# Side-chain replacements in a minibinder against a Solanaceae integrase

The binder covers a mostly helical surface near the C-terminal end of the target sequence, which comes from a Solanaceae integrase and may represent a single domain. Aromatic and aliphatic side chains lie there among charged ones.

Target sequence: MAAPPIFQEGASLTRPPFFNGKYYGWWKNRMMDFIIAENYDLWNVVMDGPIIPTKLGADGTVLPKGRLELTPENKIALQNNAKAKNILICGLGPDEYNRISSCSTAKEIWDTLQTAHEGMSQMKKCKIDYLNRKYELFRMKDGETIQEMHSRFTSIIDEMDSLGE

Starting binder sequence: SKKEAYEKELSKFAKVMQSAAKENPGSEDFNEAYAKIQAEFEEVQKVLGSPNAKKNVLIFLYRALIKMSKFLSKKQKRQILDILQAVLNVN

Here is the predicted structure of the unmutated complex.
């Protein structure tokens, strides 16, 4: 697919790329580059989720730290998630914002948009399993000509190529 | 002869698979698929002189490309498609 014919108004190096539901693949790549250029630690938070500062409780259990227990390093880590969320949110039009309004982390926002716009990963896996079954059962059928078998093969390969993007 | 034509094309296929193996070092998924295709390759070689040789070679190549396609480059897929066409053209 060719690049969008018109860049969104305000698409500058200082503003996040805008996403209104169209050209997700183009937007995803530009947003990734924008976040990396800002701070690679922000990109790590988008991919891996937020770092949660923790402490040991009196009984040895691991507990989240309270607000007054945060070190400066802990505060920077929490800021990274907040910054990444804000960058993502600032780049979204109203319909996309409504889609992710219940997300609490930058990772949730990113994953939610990916699931909505790249198609269902589970549906893709089902198609791959279907095609693997086609391999296992691929035999010449009774009364089938070589040309008919070749046509079935070509159809299978075309399906596999479309799934392997 | 027809047998010699099939042997020639299967030799080309083997070279493509050796190239793919070099490009997939340490891959358990590749090694599993390759082992299955190698076993079928050995079986099809036993029947190259039979009246059904063309059918058996084509079935092998179709199954092999379906199984191996995710491990193959565009160039390697093209090479196998060319091999298929050559086998289809054997009279």
């Amino acid at each position: 697919m060719a690049a969008p014919p018109i860049f969104q108004e305000g698409a500058s190096l200082t503003r996040p790329p805008f996403f209104n539901g169209k050209y997700y693949g183009w937007w995803k790549n530009r947003m990734m580059d924008f976040i990396i250029a800002e701070n690679y630690d922000l990109w790590n938070v988008v991919m891996d989720g937020p770092i949660i500062p923790t402490k040991l409780g009196a009984d040895g259990t691991v507990l989240p730290k309270g607000r007054l227990e945060l070190t400066p390093e802990n505060k920077i880590a929490l800021q990274n998630n907040a910054k990444a969320k804000n960058i993502l949110i600032c780049g979204l039009g109203p319909d996309e914002y409504n889609r992710i309004s219940s997300c609490s982390t930058a990772k949730e926002i990113w994953d939610t948009l990916q699931t909505a716009h790249e198609g269902m990963s589970q549906m893709k896996k089902c198609k791959i399993d279907y095609l693997n079954r086609k391999y296992e059962l691929f035999r010449m059928k009774d009364g089938e000509t070589i040309q008919e078998m070749h046509s079935r093969f070509t159809s299978i390969i075309d399906e596999m190529d479309s799934l392997g993007e | 002869s027809k047998k010699e034509a099939y042997e020639k094309e299967l030799s080309k296929f083997a070279k493509v698979m050796q190239s793919a193996a070099k490009e997939n070092p340490g891959s358990e998924d590749f090694n599993e698929a390759y082992a299955k295709i190698q076993a079928e390759f050995e079986e099809v070689q036993k029947v190259l002189g039979s009246p059904n040789a063309k059918k058996n070679v084509l079935i092998f190549l179709y199954r092999a490309l379906i199984k191996m396609s995710k491990f193959l480059s565009k160039k390697q897929k093209r090479q196998i498609l060319d091999i298929l066409q050559a086998v289809l053209n054997v009279n």

The 91-residue binder meets this surface mainly through helix 3, with additional contacts from helix 4. Binding has not been measured, and every structure and outcome here is a computed prediction. Each candidate is made from the running best, initially the starting design, and compared with it. All replacements are in the binder, and residues numbered above 100 belong to the target.

(1) Leu58Val shortens a helix 3 side chain that rests on target Ile146. Per the model, it probably leaves affinity about the same, and it is not kept. Valine only grazes Ile146 and Met149. Elsewhere, binder Ile37 and Ile59 gain contacts while Leu81 and Leu84 leave target Phe153, so gains may offset losses.

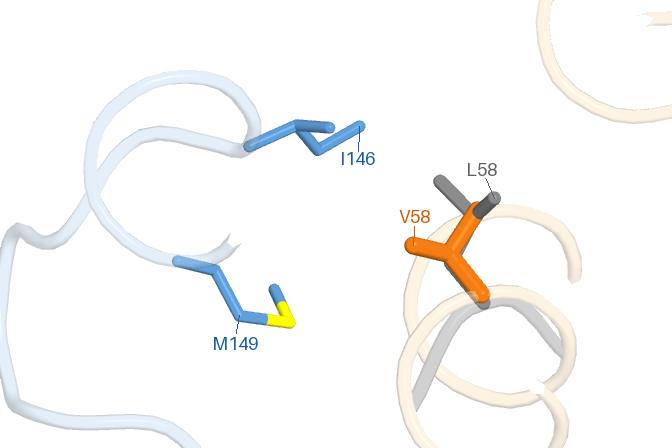
Leu58Val beside target Ile146 and Met149, with the old side chain gray, the new one orange and target residues blue. The close-ups each come from a single predicted structure, whose polar contacts are dashed; only those that persist from model to model count as bonds in the text.

(2) Glu40Lys reverses the charge of a helix 2 residue that lightly brushes target Tyr135. With this replacement, binding is expected to go down. The model cannot place the binder reliably, and so slight an original contact does not explain the loss.

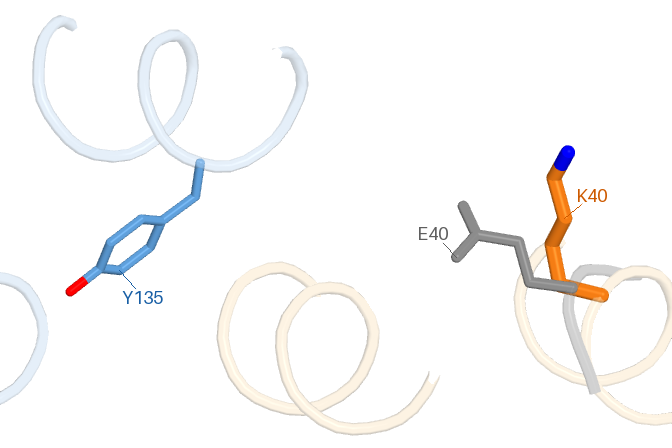
Glu40Lys beside target Tyr135.

(3) Lys55Ser + Leu58Glu + Leu81His changes residues in helices 3 and 4 that touch target Met140, Ile146 and Phe153, respectively. Modelled binding worsens, and no dependable arrangement emerges. Polar groups probably suit these hydrophobic partners poorly, although no single replacement can be blamed.

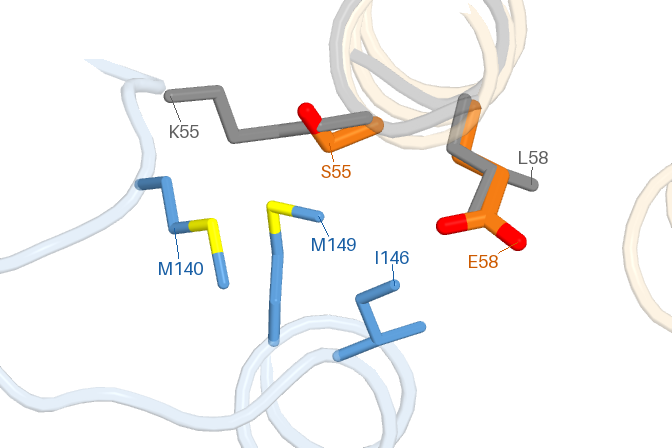
Leu58Glu and Lys55Ser with target Met140, Ile146 and Met149.

(4) Lys55Leu + Tyr62Gln + Arg63Trp alters helix 3. Lys55 touches target Met140; Tyr62 lies among Phe138, Met149 and Phe153 and hydrogen-bonds to His150; Arg63 hydrogen-bonds to the backbone of Tyr135 and Phe138. Following these replacements, the binder is predicted to bind more weakly. Its position becomes uncertain, plausibly because an aromatic ring and the arginine's hydrogen-bonding group are removed together.

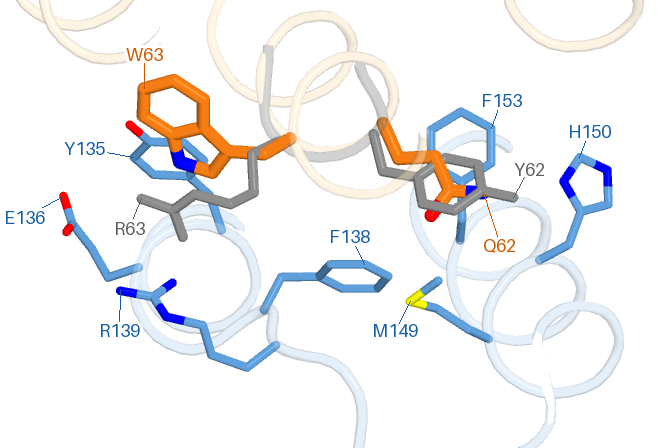
Tyr62Gln and Arg63Trp with target Tyr135, Phe138, Met149, His150 and Phe153.

(5) Leu58Ile + Arg63Ile + Leu65Tyr changes the helix 3 contacts with target Ile146, with Tyr135 and Phe138, and with Phe153, respectively. Predicted affinity goes down, and the complex is poorly defined. An isoleucine side chain cannot supply the hydrogen bonds of Arg63, which is one possible cause among the three changes.

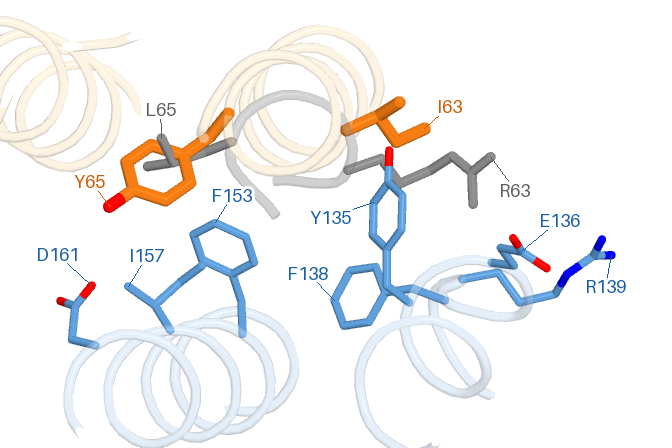
Arg63Ile and Leu65Tyr with target Tyr135, Phe138, Phe153 and Ile157.

(6) Leu58Lys + Tyr62His + Ile66Tyr replaces the leucine on target Ile146, the tyrosine bonded to His150, and a helix 3 isoleucine nestled among Tyr135, Phe138, Phe153 and Ile156. In a word, the prediction is worse. No trustworthy contacts can be read, but added charge and altered shapes may together disrupt the hydrophobic fit.

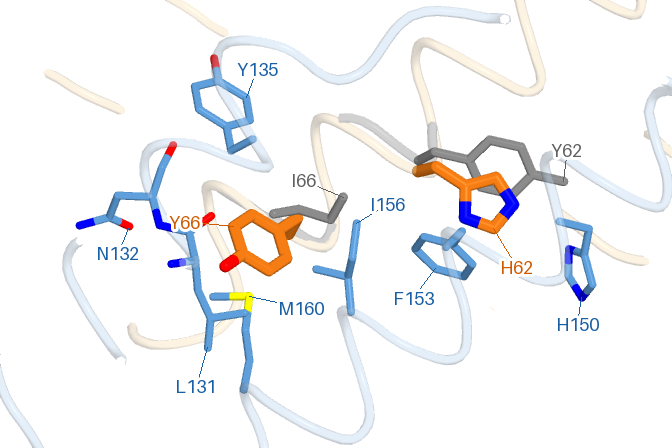
Ile66Tyr and Tyr62His with target Tyr135, His150, Phe153 and Ile156.

(7) Lys54Arg + Arg63Glu + Leu81Val involves a helix 3 lysine with no steady partner, the arginine bonded to the target backbone, and a leucine on target Phe153. Per the model, the combination probably lowers affinity, and the binder finds no clear placement. Glutamate cannot donate hydrogen bonds as arginine does, though the other replacements may contribute.

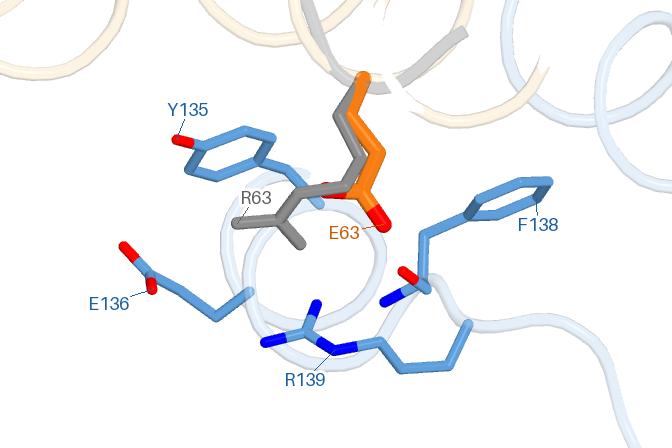
Arg63Glu with target Tyr135, Glu136, Phe138 and Arg139.

(8) Tyr34Phe + Ile59Val + Tyr62Ser changes a helix 2 tyrosine without lasting target contact, a helix 3 isoleucine on target Met149, and the ring beside His150. With these applied, binding is expected to fall. The binding geometry is unresolved; loss of the large Tyr62 ring is a plausible cause, but it is not isolated.

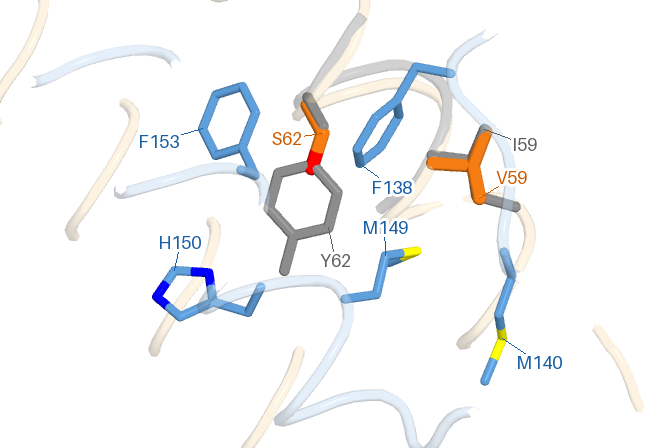
Tyr62Ser and Ile59Val with target Phe138, Met140, Met149, His150 and Phe153.

(9) Leu65Glu puts an acid where a helix 3 leucine lies against target Phe153. Computed binding worsens, with no convincing complex. The likely reason is that a carboxylate is costly to bury against an aromatic face.

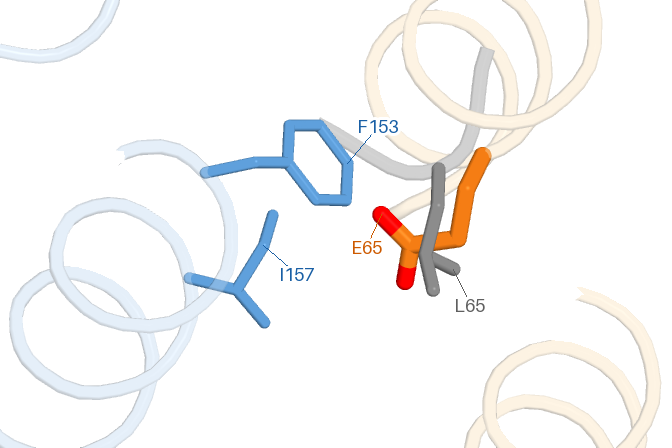
Leu65Glu with target Phe153 and Ile157.

(10) Ile66Met exchanges the branched side chain among target Tyr135, Phe138, Phe153 and Ile156 for an unbranched one. Following it, the binder is predicted to bind more weakly and cannot be positioned with confidence. Methionine is also hydrophobic, so this site appears to depend on shape as well.

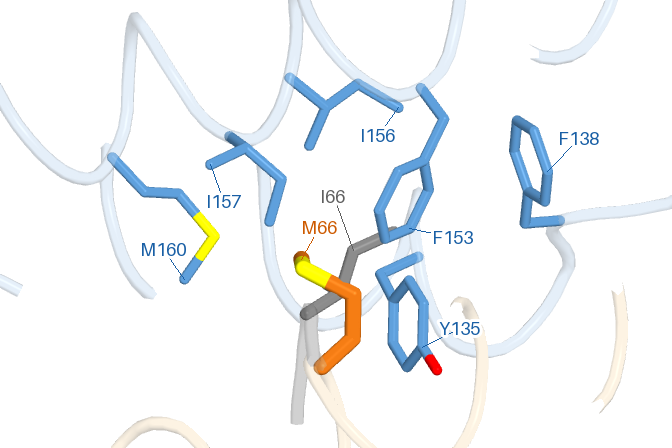
Ile66Met with target Tyr135, Phe138, Phe153 and Ile156.

(11) Arg63Phe substitutes a ring for the arginine that lies along target Tyr135 and Phe138 and bonds to their backbone, near the like-charged Arg139. Predicted affinity goes down, leaving the placement in doubt. The hydrogen bonds seem to be worth more than any relief from charge repulsion, consistent with the other candidates that replace Arg63.

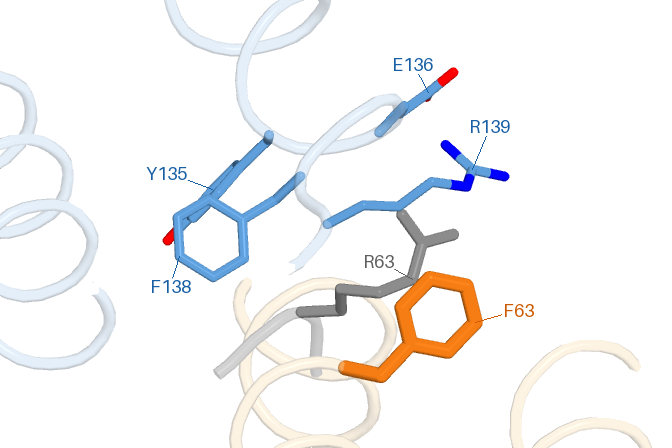
Arg63Phe with target Tyr135, Glu136, Phe138 and Arg139.

(12) Leu88Ser shrinks a helix 4 residue that only skims target Ile146 and His150. The predicted effect is roughly neutral, and the starting design remains the running best. Serine has no stable partner, while binder Lys54 and Lys55 gain contacts and Leu84 loses one. Leu88 probably contributes little in this setting.

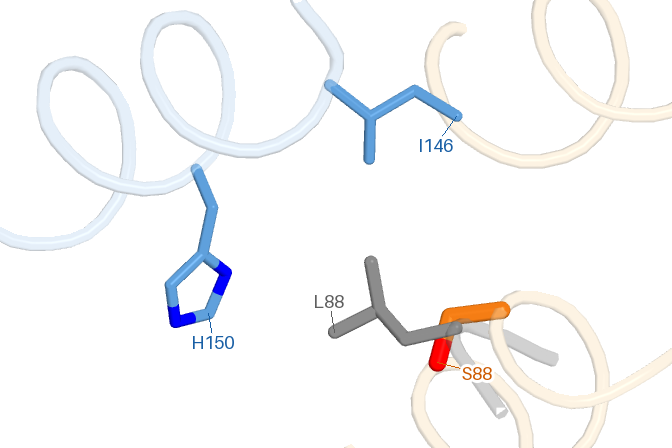
Leu88Ser with target Ile146 and His150.

(13) Leu65Tyr, now alone, enlarges the side chain on target Phe153. Per the model, it probably boosts affinity by a large margin, and this candidate becomes the running best. Tyrosine keeps Phe153 and also reaches Ile157, while binder Lys54 and Lys55 settle on Ile146 and Ile59 meets Phe138. The ring appears to cover more hydrophobic surface and seat helix 3 more fully. The loss in candidate 5 therefore points to the accompanying replacements.

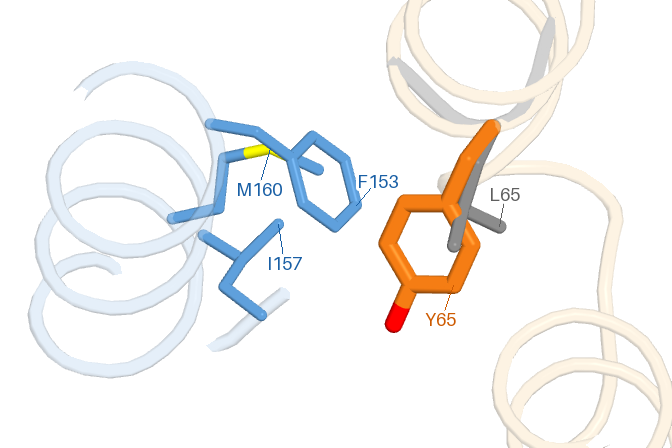
Leu65Tyr with target Phe153, Ile157 and Met160.

(14) Lys55Glu reverses the charge of a residue now lying on target Met140 and Ile146. With it applied, binding is expected to stay about flat, and the running best is unchanged. Glutamate keeps both contacts, although binder Ile59 loses Phe138 and Arg139. The carbon portion of side chain 55 may matter more than its charge.

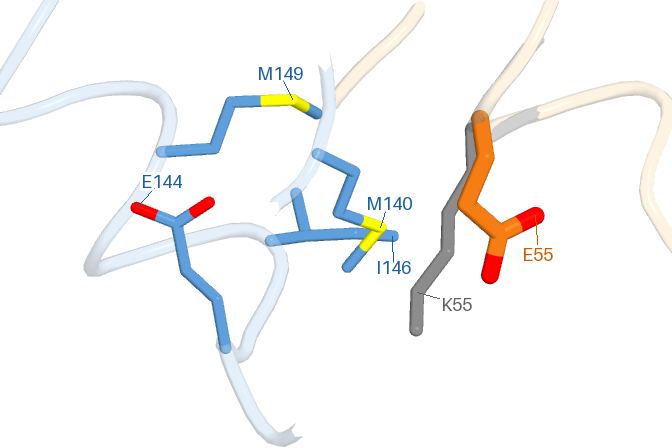
Lys55Glu with target Met140, Glu144, Ile146 and Met149.

(15) Leu88Ser is made in the Tyr65 design, where the leucine rests against target His150. Modelled binding worsens, and the replacement is not kept. Serine again lacks a steady partner; binder Ile59 loses Phe138 and Arg139, and Lys70 gains Lys124. The contrast with candidate 12 probably arises because Leu88 now has a real contact to lose.

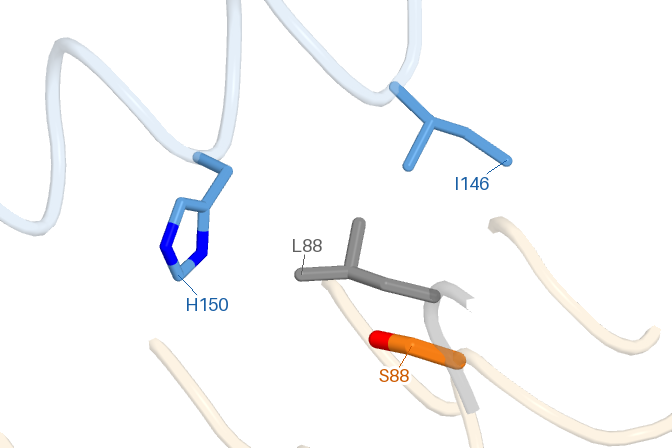
Leu88Ser beside target Ile146 and His150.

(16) Ser27Asp adds a negative charge at a loop position with no persistent target contact. Following it, the binder is predicted to bind more strongly, and Asp27 joins Tyr65 in the running best. The aspartate forms a salt bridge with target Lys124, while binder Asp29 meets Ile128 and Lys70 meets Lys124. Charge pairing probably extends the interface to this loop.

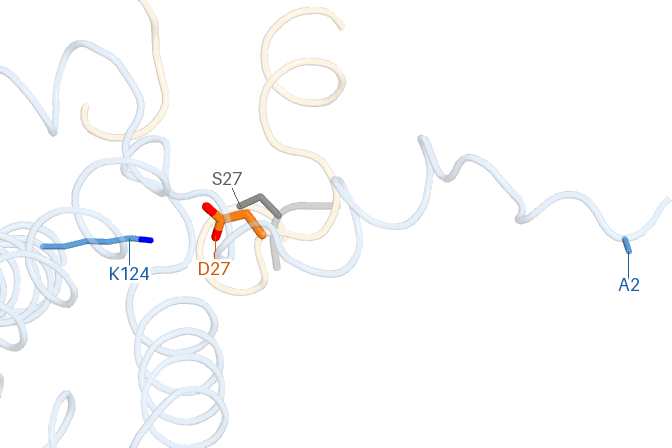
Ser27Asp with target Ala2 and Lys124.

(17) Lys55Glu + Ile59Val + Lys70Leu alters helix 3. Lys55 touches target Met140 and Ile146 and bonds to the Glu144 backbone; Ile59 touches Phe138, Arg139, Met140 and Met149; Lys70 lies against Lys124. Predicted affinity goes up, and all three are kept. Glu55 retains Met140 and Ile146, Val59 keeps only Met149, and Leu70 lies on Lys127 and Ile128. Leucine may add hydrophobic contact while removing a positive charge near target lysines. Its share is not isolated, although Lys55Glu alone has little effect in candidate 14.

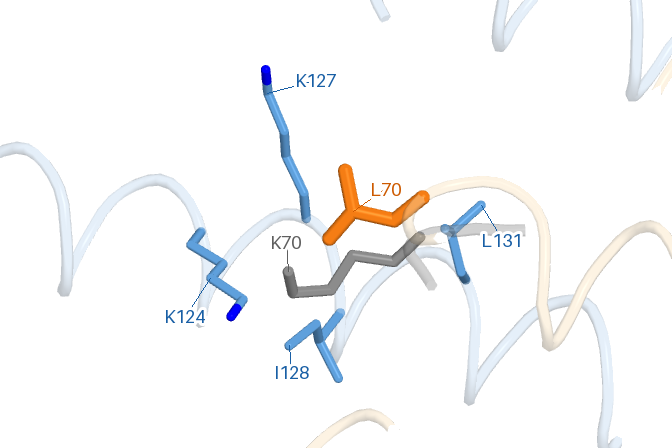
Lys70Leu with target Lys124, Lys127, Ile128 and Leu131.

The best design overall is candidate 17, which carries Ser27Asp + Lys55Glu + Ile59Val + Leu65Tyr + Lys70Leu. Its predicted binding is far better than that of the start, and its interface is modelled with confidence.

Final binder sequence: SKKEAYEKELSKFAKVMQSAAKENPGDEDFNEAYAKIQAEFEEVQKVLGSPNAKENVLVFLYRAYIKMSLFLSKKQKRQILDILQAVLNVN

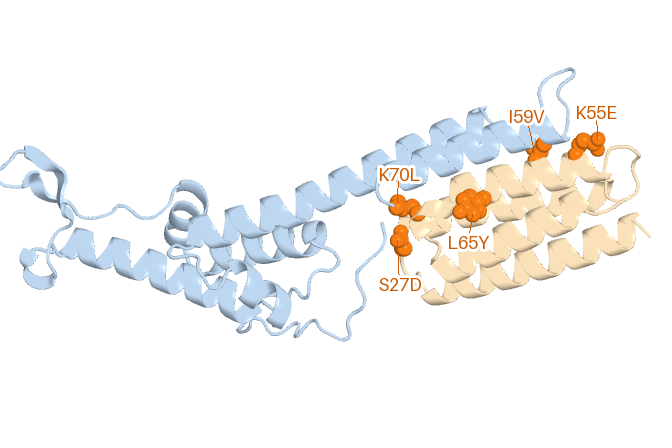
The whole final complex, with the target pale blue, the binder pale orange and side chains that differ from the start as orange spheres.

The predictions favor a binder whose helix 3 fits closely over target Tyr135, Phe138, Met149, Phe153 and Ile157. Single replacements support tyrosine at binder position 65 to span Phe153 and Ile157, branched isoleucine at 66 among the aromatic rings, and arginine at 63 to hydrogen-bond to the target backbone. Tyrosine at 62 also appears important, though it is varied only in combinations.

Around this center, the predictions favor aspartate at 27 opposite target Lys124, leucine at 88 against His150 once Tyr65 is present, and glutamate at 40, which hydrogen-bonds to Tyr135 in the final complex. Leucine at 70 and valine at 59 are supported only as part of a group, while position 55 accepts either charge and 58 tolerates valine. The changes to avoid, by these predictions, are an acid at 65, methionine at 66, lysine at 40, serine at 88 alongside Tyr65, and loss of the hydrogen-bonding arginine at 63.